User: The target is a helix-turn-helix transcriptional regulator from Microbacterium, possibly just one domain of it, and the binder is a nanobody.

Target sequence: MTERIPRNPRAALVDQWPDTPTSDPAGEAVRRFVLNLRDALGDRSVRAVARDAGLDERTIRHVLAGSVWPDLLTVSRLERAVGVNLYPGAN

Starting nanobody: EVQLVESGGGLVQAGGSLRLSCAASGSISDEDRRGWYRQAPGKQRVVVASIMEGGGTLYSNSVKGRFTISRDNAKNTVYLQMNSLKPEDTAVYYCWLWKISEENYWGQGTQVTVSS

Backbone model:
């Protein structure tokens, strides 16, 4: 049996994303990133933050939904745009 | 239903300190996220700090090292200790609460004014 890479961070948590912790360390890191991003966005629109970050609005929406793995470029640009360290460190 | 009441704002000289409090009425879960936003004149409301169950905290880069968020679950209250205040910290400070799978709640705001 070949082990597969999970297709997205919310794999087993579709109905509870992002409020419920997961045992998968990579998915948990993205879940915490998403919660921090949600807090940092406040009542700003995703479109406005996308413009400030130089990102496609759909990219941010997919990250928030847990349907894609954010790459380092996306993480870096979002952190600079919102002025907050969003990605949790190793433990 | 949840209601949030801020207190502790006021006028302070640069370099001074203030402690904001936000008492919540209603049912609060350990999983609810609590925090503070601020809105300076002519600007949008932006995050200052948040705290989650288990004690994880988030700070905007502009306040990190100067502000400390904490919570007292027995009193349903979250605090923001603001040290080394600068004129740039002048704003209306709002507490907020985000319930899991429900709407978030905002307080009415408390004015903090830091004179040079």
């Amino acid at each position: 049996m070949t082990e597969r890479i999970p297709r997205n961070p919310r794999a087993a948590l579709v109905d509870q994303w992002p409020d419920t912790p997961t045992s998968d360390p990579a998915g948990e890191a993205v879940r915490r990133f998403v919660l921090n991003l949600r807090d940092a966005l406040g009542d700003r629109s995703v479109r406005a933050v996308a413009r400030d970050a130089g990102l496609d609005e759909r990219t941010i929406r997919h990250v928030l939904a847990g349907s894609v793995w954010p790459d380092l470029l996306t993480v870096s640009r979002l952190e600079r745009a919102v002025g907050v360290n969003l990605y949790p460190g190793a433990n | 239903e949840v209601q949030l009441v801020e207190s502790g704002g006021g006028l302070v000289q640069a370099g001074g300190s203030l402690r904001l409090s936000c008492a919540a009425s209603g049912s609060i879960s350990d999983e609810d996220r609590r925090g503070w936003y601020r809105q300076a004149p002519g600007k949008q409301r932006v995050v200052v700090a948040s705290i989650m169950e288990g004690g994880g905290t988030l700070y905007s880069n502009s306040v990190k090292g100067r502000f400390t968020i904490s919570r007292d679950n027995a009193k349903n209250t979250v605090y923001l200790q603001m040290n080394s205040l600068k004129p740039e910290d002048t704003a209306v400070y709002y507490c907020w609460l985000w319930k899991i799978s429900e709407e978030n709640y905002w307080g009415q705001g408390t004015q903090v004014t830091v004179s040079s």

Where is the site?

Model: It covers a helical stretch of the target from L35 to L41, the following loop from G42 to R44, and loop residues D19 and G83 to N85. Numbering runs sequentially along each chain, without an antibody scheme. All structures and binding outcomes here are computed predictions, not measurements.

User: Each candidate is built on and compared with the best design so far, the baseline. What does the binder mutation M52R do? M52, in CDR2, only grazes target N36.

Model: Predicted binding is essentially unchanged, so the starting design remains the baseline. The arginine lies against target L35, hydrogen-bonds to N36 and forms a salt bridge with D39, yet these extra contacts bring no clear gain.

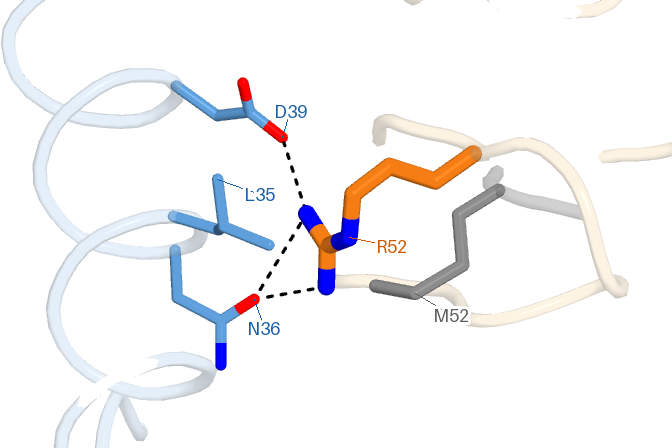
M52R beside target L35, N36 and D39, with the old side chain gray, the new one orange and target residues blue. Only one of the repeated predictions is pictured each time, with dashes for its possible hydrogen bonds; the discussion ignores those that don't recur across predictions.

User: What about S101K in CDR3? The serine has only a glancing contact with target D19.

Model: This candidate comes out ahead in the prediction and becomes the baseline. The lysine holds no lasting contact with the target. Longer-range attraction to the acidic site is possible, but the contacts do not explain the gain.

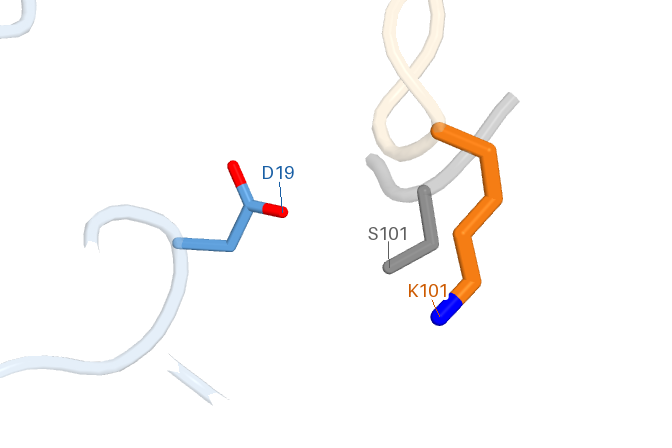
S101K near target D19.

User: In CDR1, R33 rests against target L35, hydrogen-bonds to N36 and forms a salt bridge with D39. How does R33K fare?

Model: Predicted binding is far weaker, and R33 stays. The nanobody can no longer be placed reliably on the target. Lysine keeps the charge, so the position probably depends on arginine's reach and its flat guanidinium group, which can bond to two neighbors at once.

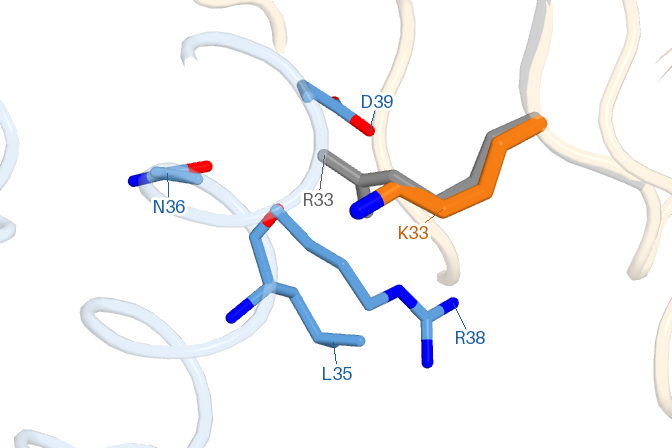
R33K laid onto the earlier design's pose, with target L35, N36, R38 and D39.

User: And R33K/L58N/Y59A? Besides R33 with those contacts, it changes two CDR2 residues: L58, which sits against target N36 and V84, and Y59, which brushes V84.

Model: It falls far behind in the prediction and is dropped. No dependable binding arrangement emerges. R33K alone has a similar effect, so this says little about the other two mutations.

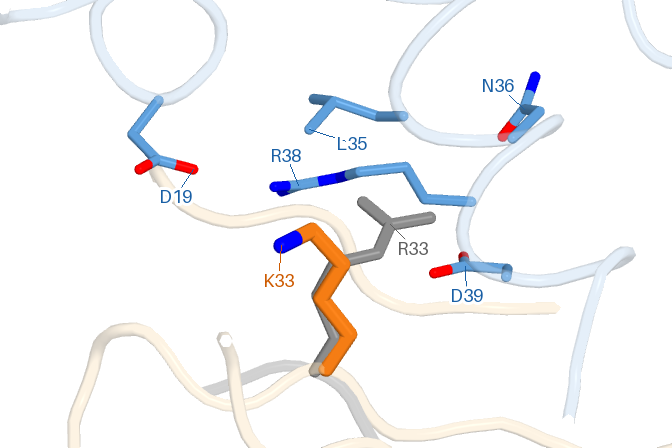
R33K in the combined candidate, with target D19, L35, N36, R38 and D39.

User: S50 in CDR2 touches target D39 and hydrogen-bonds to it. What happens with S50A?

Model: The predicted effect is strongly negative, so serine is retained. The model finds no convincing placement for this variant. Alanine lacks only the hydroxyl, which suggests that the hydrogen bond to target D39 is a key anchor.

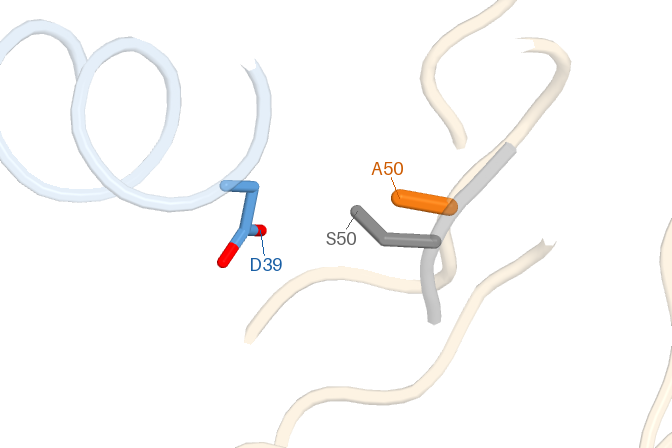
S50A next to target D39.

User: What does L58A do, given the leucine's contacts with target N36 and V84?

Model: It is expected to reduce affinity sharply, and the baseline stands. The binding orientation becomes uncertain. Alanine is probably too short to cover the hydrophobic side chain of target V84.

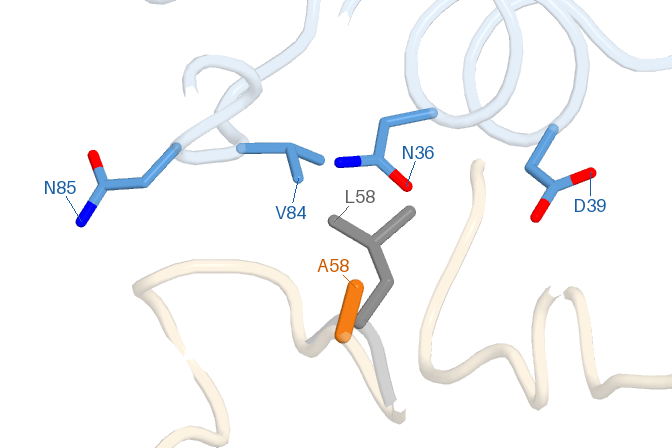
L58A superimposed on the earlier design's pose, with target N36, D39, V84 and N85.

User: W98 in CDR3 leans on target R38. How about W98R?

Model: Predicted binding is stronger, and W98R joins S101K in the baseline. The arginine lies against target R38 and D39, hydrogen-bonds to the R38 backbone and forms a salt bridge with D39, which probably outweighs repulsion from R38. Elsewhere, binder E102 meets target R38 and binder N104 and W106 hydrogen-bond to target D43, while binder R33 leaves target L35.

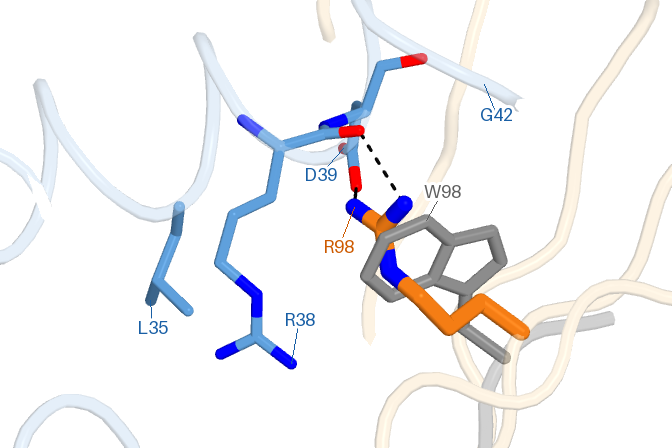
W98R among target L35, R38, D39 and G42.

User: N104 in CDR3 now hydrogen-bonds to target D43. What is the effect of N104K?

Model: It comes out behind in the prediction and is not kept. The lysine only skims target R38, D39 and G42. Binder R45 gains a salt bridge with target D43, but binder R98 and E102 each lose a contact with target R38. The longer, charged side chain may unsettle the loop.

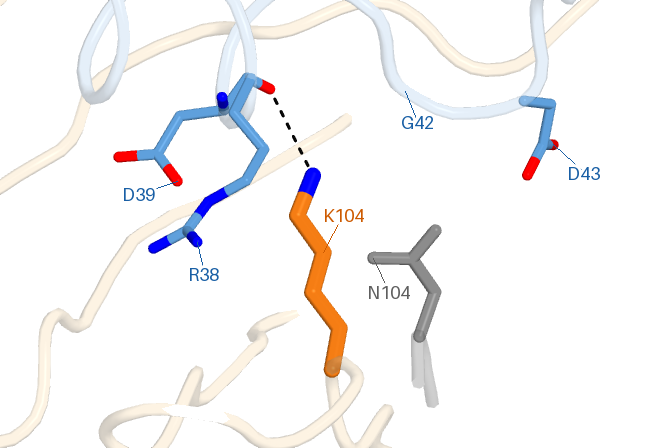
N104K with target R38, D39, G42 and D43.

User: And W96Y, where the CDR3 tryptophan presses against target D39?

Model: The predicted effect is negative, so W96 remains. Tyrosine adds a hydrogen bond to target D39, but binder S50 loses its close packing there and binder Y37 loses a bond to the target's G42 backbone. The broader tryptophan ring may shape this pocket better.

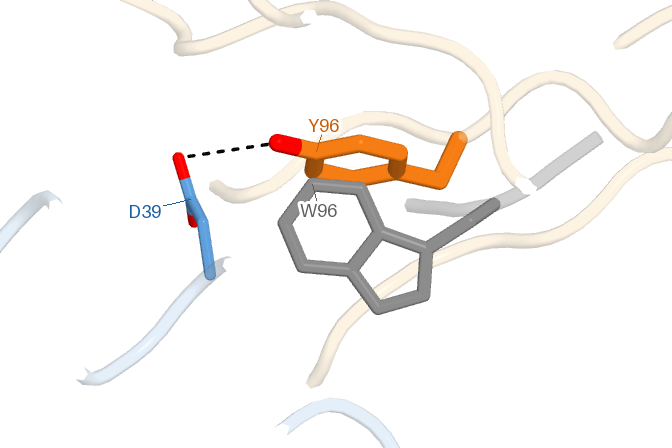
W96Y beside target D39.

User: E102 in CDR3 lies against target R38 and forms a salt bridge with it. What does E102G give?

Model: The prediction is about level, and the baseline keeps E102. Glycine makes no persistent target contact, so the salt bridge seems dispensable here, perhaps because water competes for both charges.

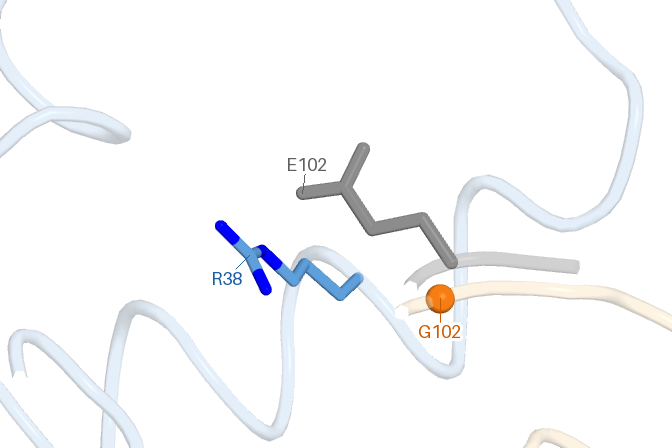
E102G near target R38.

User: What about R98Y? The arginine contacts target R38, including its backbone, and pairs with D39.

Model: This mutation is expected to reduce affinity, and R98 stays. Tyrosine hydrogen-bonds to target R38 but cannot form the salt bridge with D39, the likely cost. Binder E102 also loses its hold on target R38.

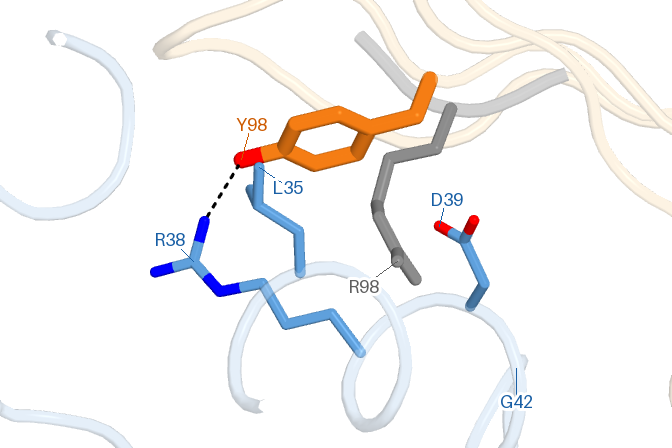
R98Y with target L35, R38, D39 and G42.

User: How does I100D/E102D/N104Q fare? In CDR3, I100 touches target D19, E102 pairs with target R38, and N104 hydrogen-bonds to target D43.

Model: The predicted effect is positive, and all three enter the baseline. D100 stays against target D19 despite their like charges, D102 keeps the salt bridge, and Q104 rests on target G42 and bonds to its backbone.

Binder R45 gains a salt bridge with target D43 as binder W106 loses its hydrogen bond there. R98 shifts its bond from the backbone of target R38 to that of L35, and the binder's K101 backbone bonds to target D19. The loop may fit better overall, but no single mutation can take the credit.

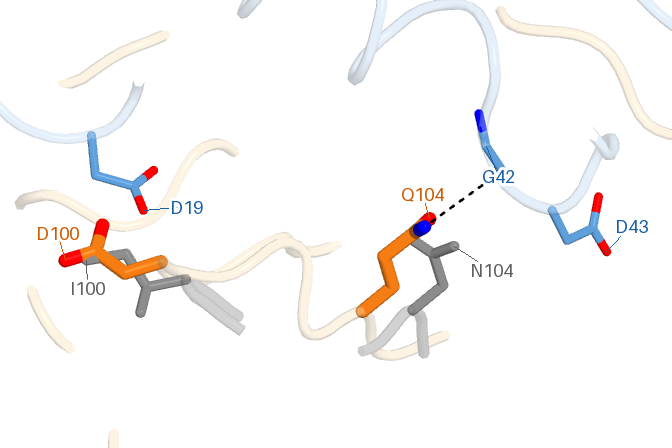
N104Q and I100D with target D19, G42 and D43.

User: M52G/G54N/G56N changes three CDR2 residues that have no stable target contact in the baseline. What happens?

Model: Predicted binding is much the same, and the mutations are not carried forward. None of the new residues engages the target. Hydrogen bonds from binder R33 to target N36, R98 to target L35 and K101 to target D19 disappear, apparently at little cost.

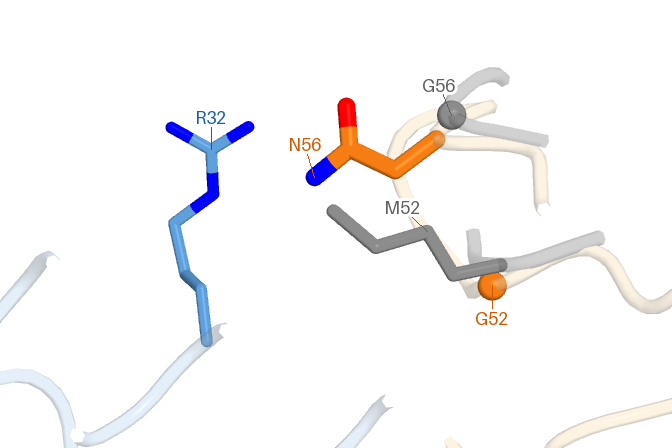
G56N and M52G with target R32.

User: And E31D in CDR1, where the glutamate has no regular partner on the target?

Model: The predicted effect is neutral, leaving the baseline as it is. Aspartate finds no partner either, as seems reasonable for a change that preserves charge outside the interface.

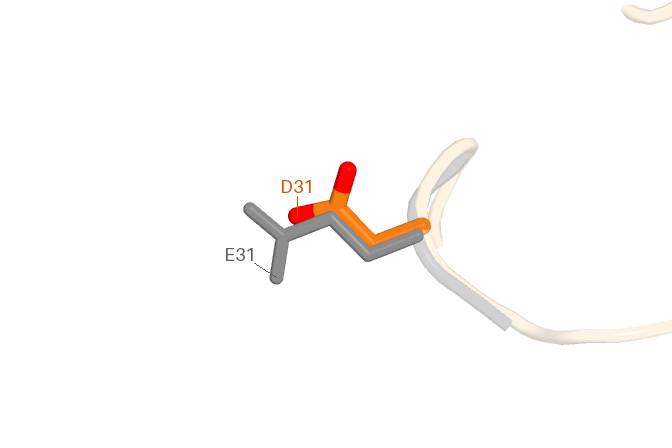
E31D, with no target residue close enough to draw.

User: What does L58P do to the leucine's spot against target N36 and V84?

Model: The candidate comes out far behind in the prediction and is discarded. It has no reliable docked position. Like alanine, proline lacks leucine's reach, and it may also distort the binder's strand.

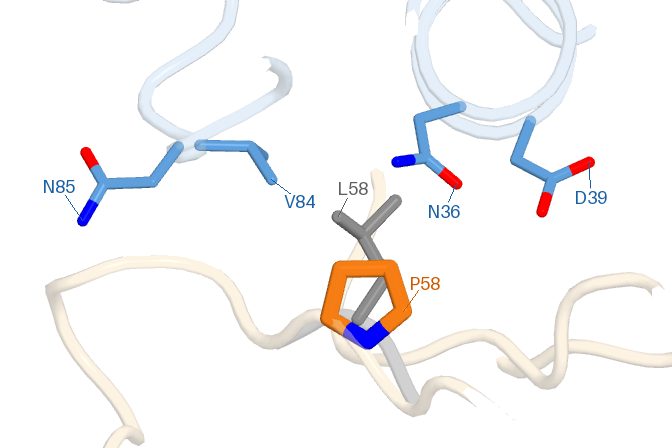
L58P overlaid on the earlier design's pose, with target N36, D39, V84 and N85.

User: R98 now bonds to the backbone of target L35, lies along R38 and pairs with D39. What about R98E?

Model: Predicted binding is much weaker, so the arginine is kept. No well-defined complex emerges. Glutamate could in principle pair with target R38, but repulsion from D39 probably dominates.

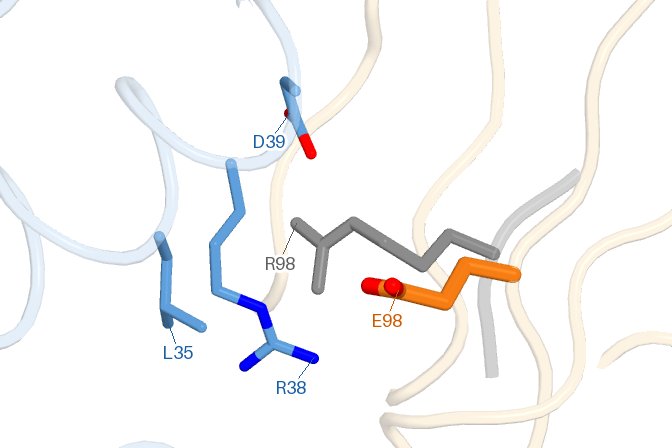
R98E placed on the earlier design's pose, with target L35, R38 and D39.

User: And R98H, starting from those same contacts?

Model: It is expected to reduce affinity, and the baseline holds. Histidine still touches target R38 and hydrogen-bonds to D39, while binder R33 loses its bond to target N36 and binder D102 its salt bridge. Being shorter and mostly neutral, histidine is probably a poorer partner for target D39.

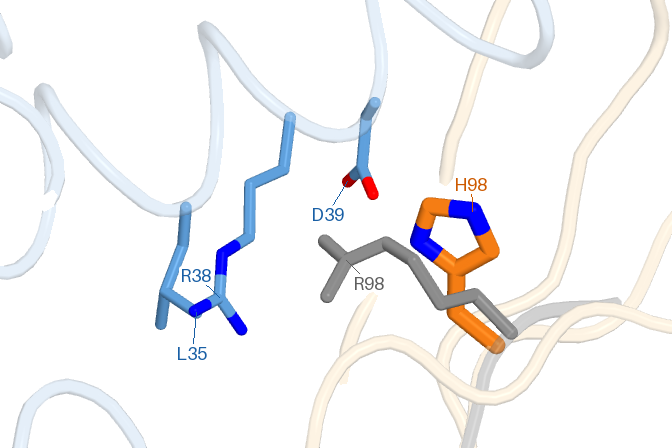
R98H with target L35, R38 and D39.

User: How does L58I/Y59R/D102S do? L58 sits against target N36 and V84, Y59 grazes V84, and D102 pairs with target R38.

Model: The predicted effect is strongly negative, and none of these mutations is kept. I58 and R59 make much the same contacts as their predecessors, while S102 disengages. Binder N61 loses packing and a hydrogen bond at target G83, and R98 loses its bond to target L35, though binder V47 gains contact with target V84. Since E102G is neutral in an earlier baseline, the CDR2 changes are the likelier cause, but neither is tested alone.

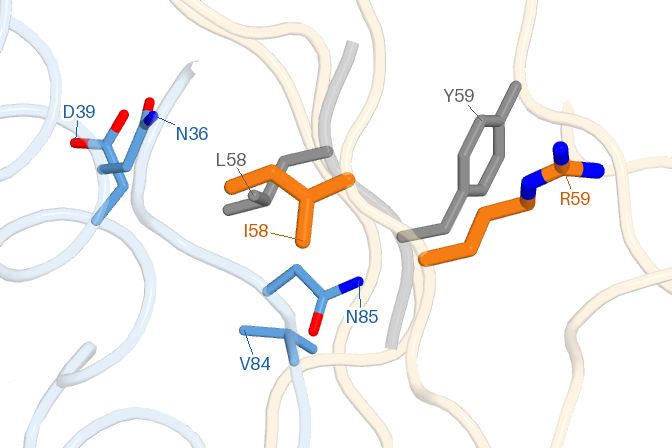
L58I and Y59R with target N36, D39, V84 and N85.

User: K99 in CDR3 only brushes target R38. What does K99D do?

Model: Predicted binding is weaker, so K99 stays. The aspartate makes no sustained target contact. Binder R98 moves its backbone bond from target L35 back to R38, and binder R33 loses its bond to target N36. Reversing the charge may shift the loop or suit the acidic site less well.

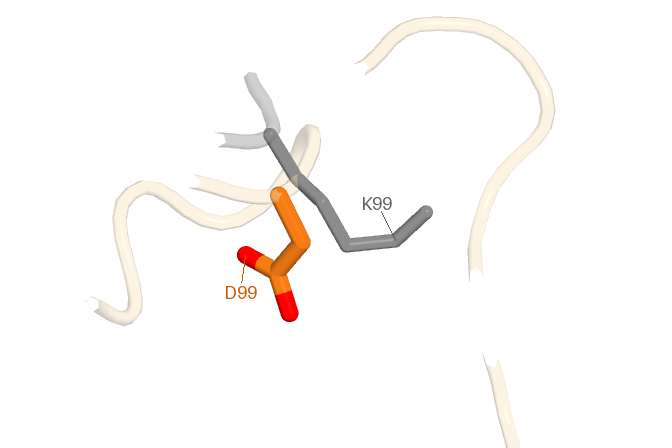
K99D, with no target residue near enough to show.

User: Which design is best overall?

Model: The one carrying W98R/I100D/S101K/E102D/N104Q, all in CDR3. It comes out far ahead of the start in the prediction, and its interface is modelled with moderate confidence.

Final nanobody: EVQLVESGGGLVQAGGSLRLSCAASGSISDEDRRGWYRQAPGKQRVVVASIMEGGGTLYSNSVKGRFTISRDNAKNTVYLQMNSLKPEDTAVYYCWLRKDKDEQYWGQGTQVTVSS

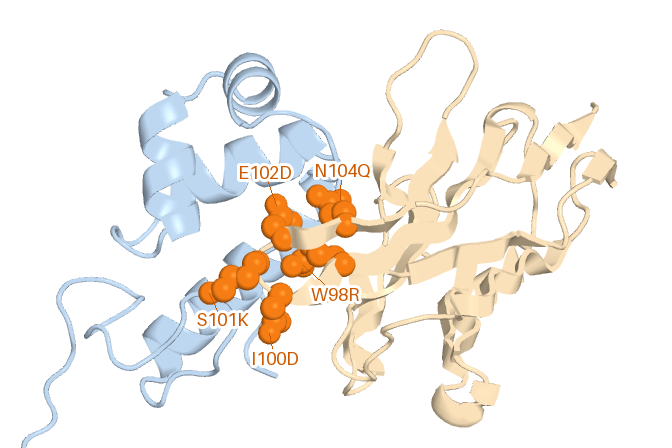
The whole final complex, with the target pale blue, the binder pale orange and side chains that differ from the start as orange spheres.

User: What does this target want from a binder?

Model: The predictions favor surrounding target D39 with arginines at binder positions 33 and 98, a serine hydroxyl at 50 and a broad tryptophan ring at 96. They also favor leucine at binder position 58, against target N36 and V84.

Framework residues extend the modelled interface, though no candidate tests them: binder Y37 bonds to the backbone of target D39 and G42, Q44 to target R44, R45 to target D43, and N61 to target G83. In CDR3, lysines at 99 and 101 are favored despite little side-chain contact, and D100, D102 and Q104 are supported only as a set. Binder positions 31, 52, 54 and 56 tolerate the changes tried, as does 102 when changed alone.

The predictions argue against lysine at binder position 33 or 104, removing the hydroxyl at 50, alanine or proline at 58, and acidic residues at 98 or 99. They also disfavor tyrosine at 96 and tyrosine or histidine at 98, even though each makes a hydrogen bond to the target.